A leucine in a loop, followed closely by a run of aspartates, marks this site on a DUF4258 domain-containing protein from a Chloroflexota bacterium. The binder is a nanobody. Structures are modelled, and computation rather than measurement decides whether a change strengthens binding, weakens it or leaves it alone.

Target sequence: MELDYSDHALFRMRRRLISAESVEAVVDAPGLRVPDRNDPTIERFFGRYSLDDDRVLRVAVNTTASPWRIVTVFFDHRMRGRL

Starting nanobody: QVQLQESGGGLVQAGGSLTLSCAVSGLTFSRVVMGWFRQAPGKEREFVAAINRKGDRAYYTDSVKGRFTISRDNAKNTVFLQMNSLKPEDTAVYYCAASRSSQIPLLSSERVYKYWGQGTQVTVSS

Folding the sequences together gives this model.
Amino acid sequence: MELDYSDHALFRMRRRLISAESVEAVVDAPGLRVPDRNDPTIERFFGRYSLDDDRVLRVAVNTTASPWRIVTVFFDHRMRGRL
Amino acid sequence: QVQLQESGGGLVQAGGSLTLSCAVSGLTFSRVVMGWFRQAPGKEREFVAAINRKGDRAYYTDSVKGRFTISRDNAKNTVFLQMNSLKPEDTAVYYCAASRSSQIPLLSSERVYKYWGQGTQVTVSS
Repeated sequence: MELDYSDHALFRMRRRLISAESVEAVVDAPGLRVPDRNDPTIERFFGRYSLDDDRVLRVAVNTTASPWRIVTVFFDHRMRGRL
Repeated sequence: QVQLQESGGGLVQAGGSLTLSCAVSGLTFSRVVMGWFRQAPGKEREFVAAINRKGDRAYYTDSVKGRFTISRDNAKNTVFLQMNSLKPEDTAVYYCAASRSSQIPLLSSERVYKYWGQGTQVTVSS
């Protein structure tokens, strides 16, 4: 899967030590995929990240861009234990 | 040299149970994530379950959730797969595998597992 990454997403991934392989895997096979409430070009992709904890990775993707563009990535504390 | 040896396979009727074991030698068992994969005739090998280094967290493919339980005994260098409520579609050769990765998105891929067992046949008759 070919993805375009915003500078913001790359910065957060570096600071949080989030691998591009994990982002790509969550986008390819999410545990949950829902539209963003505020921006119709954005979908939110959720997936568990590590077998050593219950953190959930949230990936905001512009699915109207070609290739799809990763807008931001972070661990969503409200989703812990939900996936 | 690293060796992974599965055992406990066999023929069982639908609705039955089996426990698979995988004995591991030649590596530091407590430093690897252990997984189970299976390959049905004519199909690609698929992910079944993985368990973290401590043995306290597991991840399962959807079709086995609630029926299969992965566990490990780090003192005995052994990983287990308890299979309950078996169905004919569970018929496959089951492989244990070891990985140094704990990232769940990667653990369903064979490519992150460096070491593999020879497999054990599970046959579920109707």

Numbering runs sequentially along each chain, not by an antibody scheme. The leucine is target L51, and at the start binder N52 and R57 of CDR2 and I104 and L107 of CDR3 gather around it. The target's D52 and D53 make that loop acidic, while E21 and S22 lie in a helix reached by CDR3. Each variant is built from the incumbent, the best design so far, and compared with it. All replacements are in the binder.

What do R57G in CDR2 and L107F in CDR3 do together?

Result: The variant underperforms in silico. Binder R57 lies against target L51, D52 and D53, although close to the like charge of R48, and binder L107 also touches L51. Glycine removes one side chain and phenylalanine enlarges the other. The complex can no longer be modelled reliably, and neither replacement can be singled out.

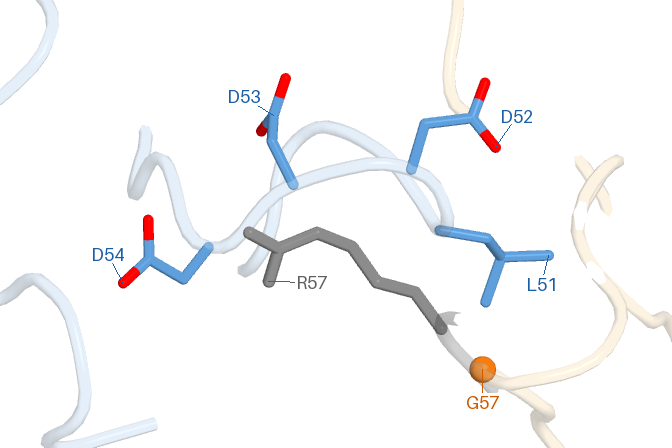
R57G beside target L51, D52, D53 and D54, with the old side chain gray, the new one orange and the target's residues blue. Only one of the repeated predictions is pictured each time, with dashes for its possible hydrogen bonds; the description keeps to bonds found in a majority of the models.

How does the binder respond to A58L in CDR2 with Q103W in CDR3?

Result: The pair is predicted to impair binding. Binder A58 only grazes target R48 and L51, while Q103 hydrogen-bonds to target S19 and S22 and rests on Y49. Both replacements add bulk, so crowding is possible, but the model gives no dependable arrangement to confirm it.

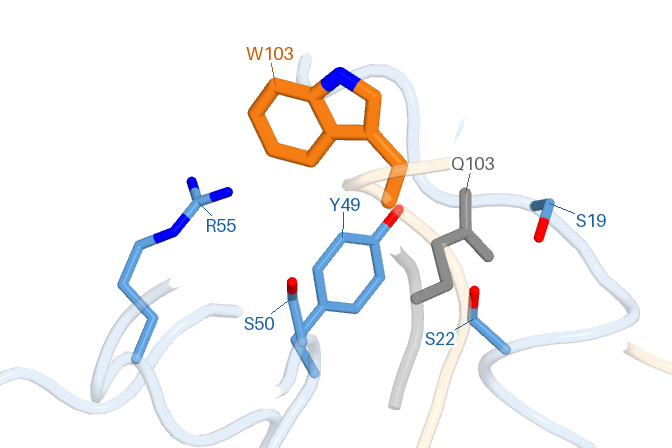
Q103W with target S19, S22, Y49, S50 and R55.

What about R57H with I104A in CDR3?

Result: This variant comes out behind in the prediction, its placement uncertain. Binder I104 lies across target R48, S50 and L51 and makes a backbone-to-backbone hydrogen bond with Y49. Alanine offers much less nonpolar surface, and histidine has less reach toward the aspartates than arginine. Either could matter.

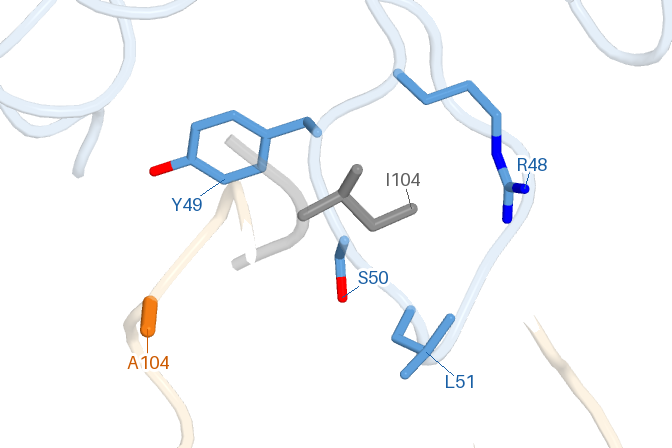
I104A, laid onto the earlier design's pose, with target R48, Y49, S50 and L51.

How does I104L fare alongside I51F in CDR2?

Result: The combination underperforms in silico and yields no trustworthy complex. Leucine matches isoleucine in size but branches farther from the backbone, which may alter its fit against target R48, S50 and L51. Binder I51 hardly meets target L51, so phenylalanine there might instead disturb the nanobody itself.

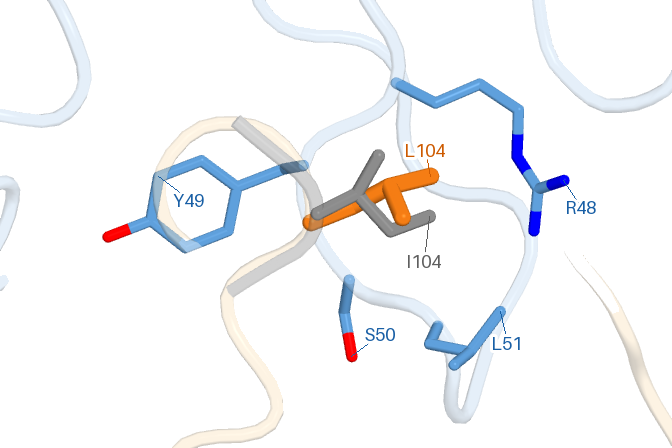
I104L with target R48, Y49, S50 and L51.

What happens with the CDR3 neighbors I104Y and P105H?

Result: Predicted binding is about unchanged, and the incumbent stays. Binder Y104 keeps isoleucine's contacts, including the backbone bond, and also leans on target Y49. Where P105 touches target S22 and Y49, histidine touches S22 and A25. The backbone of binder S102 gains a hydrogen bond to target S50. In this pairing, at least, position 104 has room for an aromatic ring.

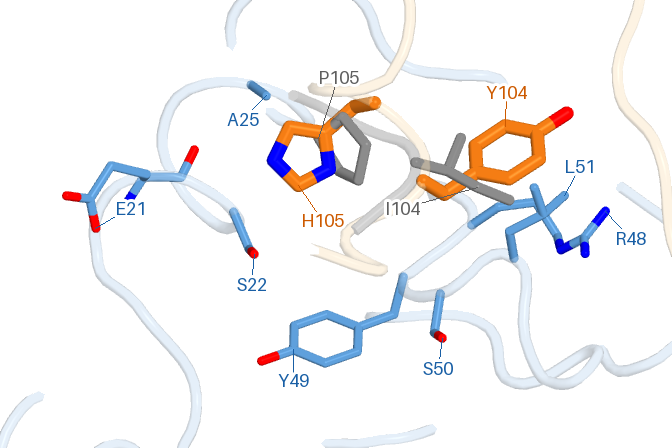
I104Y and P105H with target E21, S22, A25 and R48 through L51.

What does A50L in CDR2 do on its own?

Result: It is predicted to impair binding. Binder A50 just brushes target L51, and with leucine the model finds no convincing way to seat the nanobody. The likely inference is that there is little spare room here, even for a nonpolar side chain near a nonpolar partner.

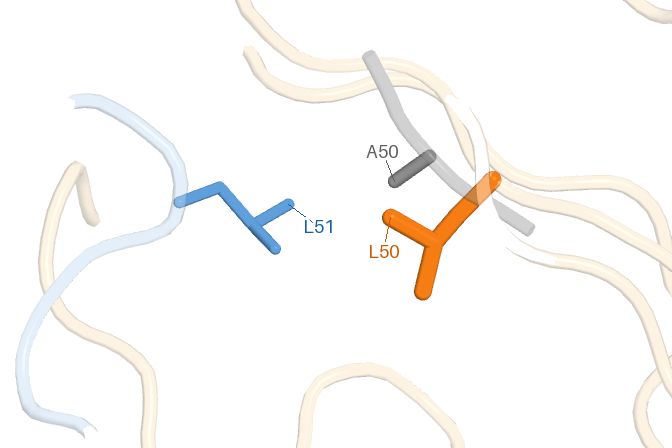
A50L with target L51.

How do I104S and L107M compare with the incumbent?

Result: They come out behind in the prediction. Both original residues contact target L51. Serine is small and polar, and methionine is more flexible than leucine, so the nonpolar cover over L51 may loosen. The new contacts are too uncertain to apportion the loss.

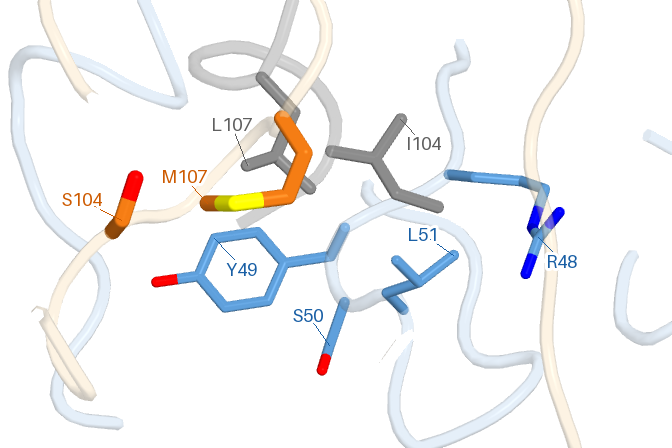
I104S and L107M, laid onto the earlier design's pose, with target R48, Y49, S50 and L51.

What is the effect of L106I in CDR3?

Result: The variant underperforms in silico, with no reliable placement. Binder L106 rests against E21 in the target's helix. Isoleucine branches next to the backbone and might strain the loop, but the known contact does not explain the result.

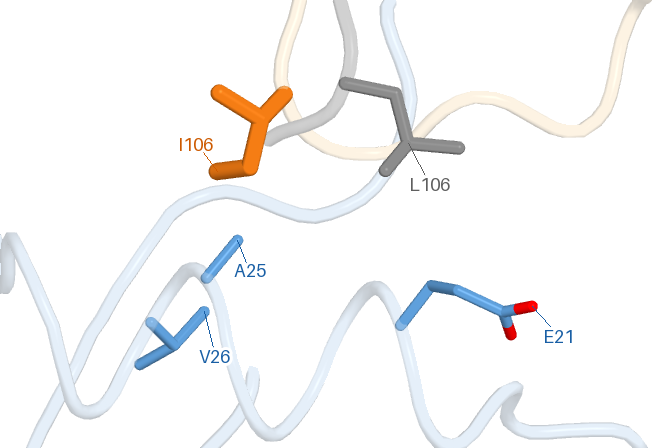
L106I, laid onto the earlier design's pose, with target E21, A25 and V26.

What does Q103V do?

Result: It outperforms the incumbent in silico by a wide margin and takes its place. Valine gives up glutamine's hydrogen bonds to target S19 and S22 but stays against Y49. Elsewhere, binder V33 meets target L51, the backbone of binder A58 hydrogen-bonds to target R48, and binder R57 is no longer close to R48's positive charge. A compact nonpolar residue seems to let the whole interface settle better. Exposed hydrogen bonds, which compete with water, can be worth less than a good fit.

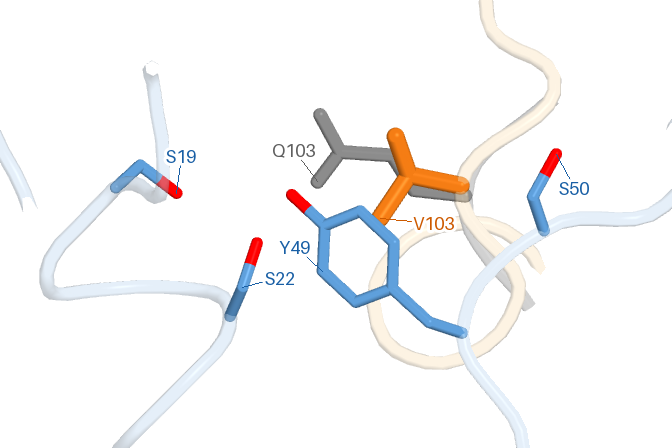
Q103V with target S19, S22, Y49 and S50.

What follows from P105G next to that valine?

Result: The variant comes out far behind in the prediction. Binder P105 now sits against target S22, V26 and Y49, whereas glycine only skims E21, S22, A25 and Y49. Binder R57 leaves target D52 and D53 and again approaches R48, and binder V33 loses L51. New contacts from binder Y59 to L51 and S102 to S50 do not compensate. In this setting, proline's rigid ring may help hold the nanobody in position.

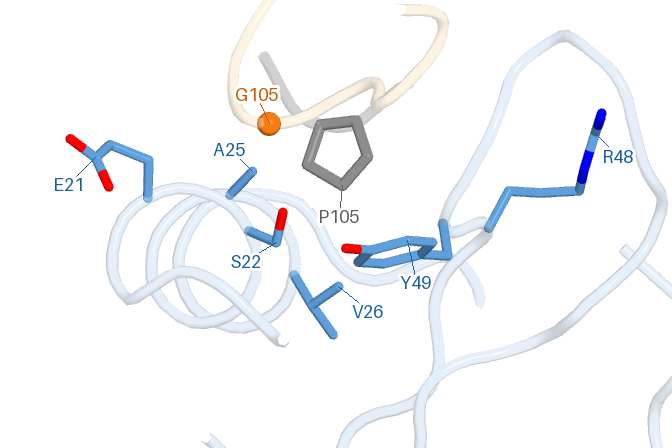
P105G with target E21, S22, A25, V26, R48 and Y49.

How does A58T fare with S108L in CDR3?

Result: The pair is predicted to improve binding, and the variant becomes the incumbent. Binder T58 keeps the backbone hydrogen bond to target R48, and neighboring Y59 gains contact with R48. Position 108 has no lasting target contact as serine or as leucine. The benefit may be indirect, through loop shape, and cannot be assigned to either replacement.

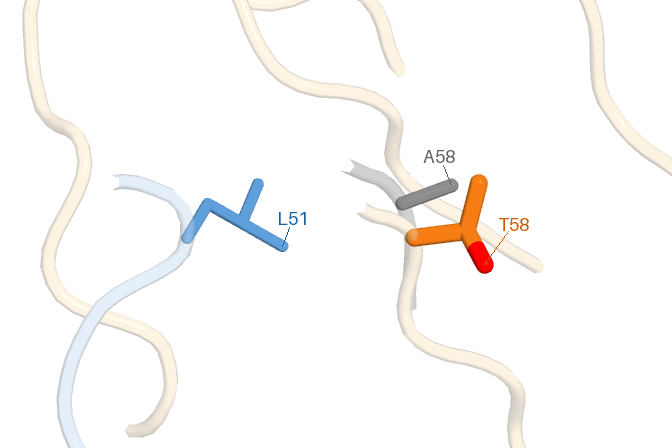
A58T with target L51.

What does I104A do by itself?

Result: It underperforms heavily in silico, and the complex loses any dependable arrangement. In the incumbent, binder I104 spans target R48, Y49, S50 and L51. Alanine could in principle still make the backbone bond to Y49, so the missing side-chain bulk is the probable cause. That fits the earlier tolerance of tyrosine, though the variant containing leucine cautions that bulk is no guarantee.

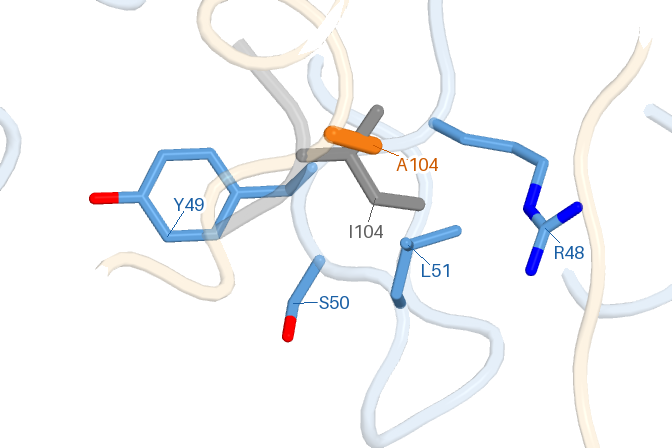
I104A with target R48, Y49, S50 and L51.

What about N52I in CDR2 with R111D in CDR3?

Result: Predicted binding is severely impaired, and no credible complex emerges. Binder N52 touches target L51 and hydrogen-bonds to its backbone, a bond isoleucine's side chain cannot make. Binder R111 has a salt bridge with target E21 in the incumbent, and aspartate would turn attraction into repulsion. Both are plausible causes.

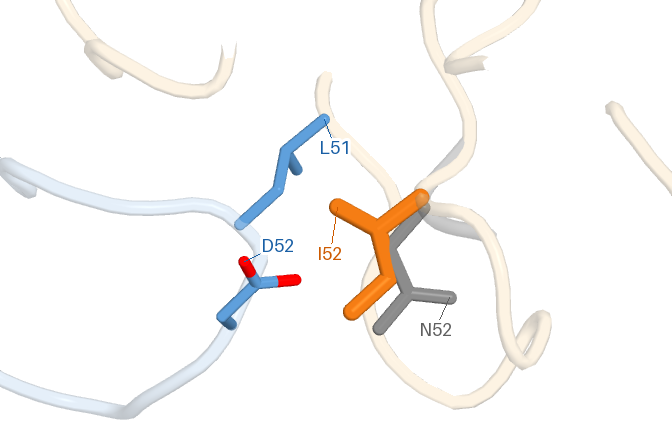
N52I, laid onto the earlier design's pose, with target L51 and D52.

How do R57M and Y59D, both in CDR2, perform?

Result: The variant comes out behind in the prediction. Methionine keeps arginine's contact with target L51 but not those with D52 and D53. Binder D59 replaces tyrosine's contact with target R48 by a salt bridge, while binder V33 loses L51 and binder R111 loses its salt bridge with E21. The new charge pair apparently does not repay these losses.

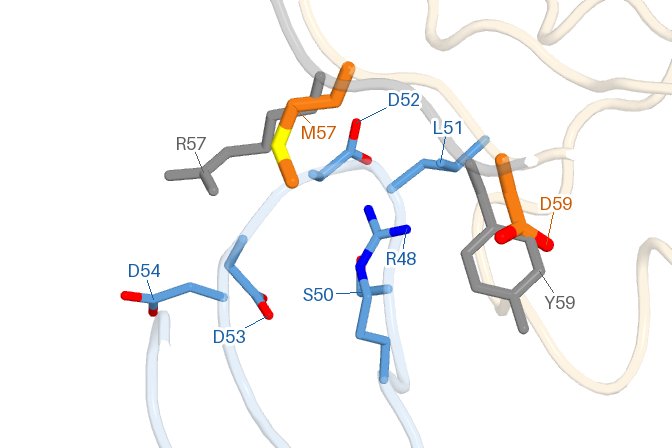
R57M and Y59D with target R48, S50 and L51 through D54.

What does N52R do?

Result: Arginine is predicted to impair binding sharply, leaving the nanobody's position uncertain. A positive charge might seem suited to the target's aspartates, but binder N52 works at close range, against L51 and its backbone. Taken with the isoleucine variant, this suggests the position needs a short side chain that can hydrogen-bond.

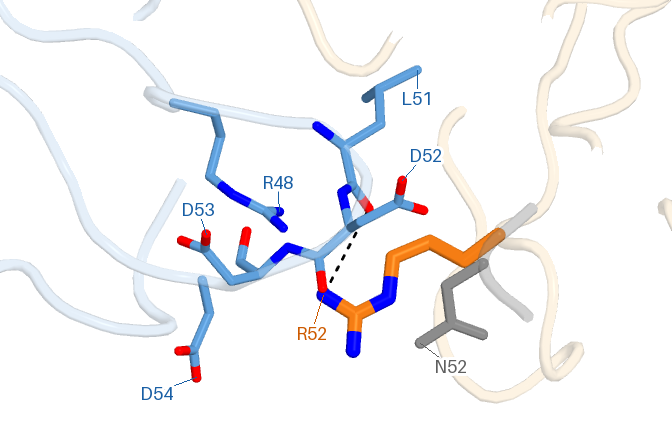
N52R with target R48 and L51 through D54.

What happens when R53S in CDR2 is combined with P105G?

Result: The variant comes out ahead in the prediction and becomes the incumbent. Serine gives up binder R53's salt bridge with target D52 and has no persistent target contact. Glycine again only skims the helix and Y49, losing proline's hold on S22 and Y49. Binder R57 exchanges its close fit against D52 for a hydrogen bond to that residue's backbone, and binder S102 nestles against D52 and bonds through its backbone to S50. Binder V33 and Y59 lose their contacts with L51 and R48, respectively.

The target's loop may be gripped more favorably this way. Since P105G alone fares far worse in an earlier background, its effect seems to depend on context, and neither replacement can take the credit alone.

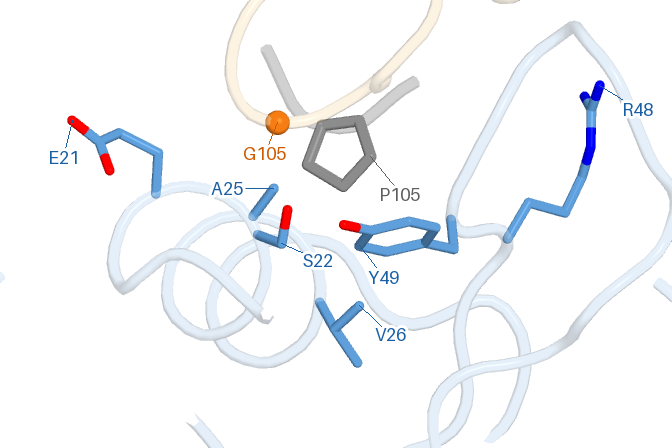
P105G with target E21, S22, A25, V26, R48 and Y49.

This variant is the best overall, carrying R53S, A58T, Q103V, P105G and S108L. Its interface is modelled with confidence, and its predicted binding is far better than the starting design's.

Final nanobody: QVQLQESGGGLVQAGGSLTLSCAVSGLTFSRVVMGWFRQAPGKEREFVAAINSKGDRTYYTDSVKGRFTISRDNAKNTVFLQMNSLKPEDTAVYYCAASRSSVIGLLLSERVYKYWGQGTQVTVSS

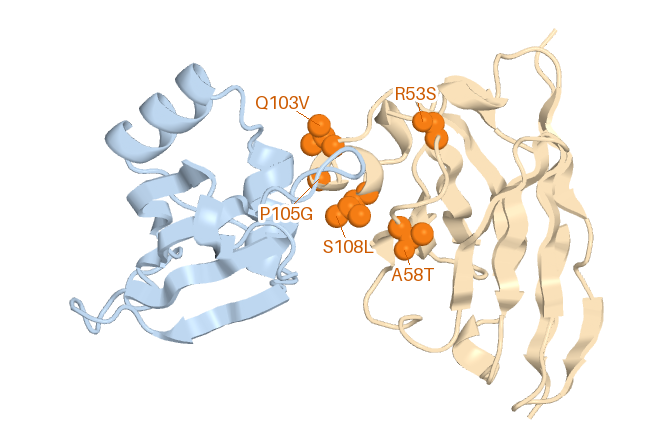
The whole final complex, with the target pale blue, the binder pale orange and the side chains that differ from the start as orange spheres.

For this target, the predictions favor a close grip on the stretch from R48 to D53, centered on L51. Binder position 104 needs a substantial side chain, isoleucine or perhaps tyrosine, and 103 favors compact, nonpolar valine against target Y49. Short, polar N52 bonds to the backbone of target L51. Binder R57 reaches the aspartates, L107 covers L51 and L106 meets E21, although 57 and 107 are only ever changed in pairs. Binder T58 and S102 add hydrogen bonds along the same stretch.

The predictions disfavor shrinking binder 104, lengthening 52 to arginine, enlarging 50 to leucine and putting isoleucine at 106. Glycine at 105 is favored only in the company of other replacements. Salt bridges are a poor guide by themselves, since a variant that gains one falls behind and the best design gives one up.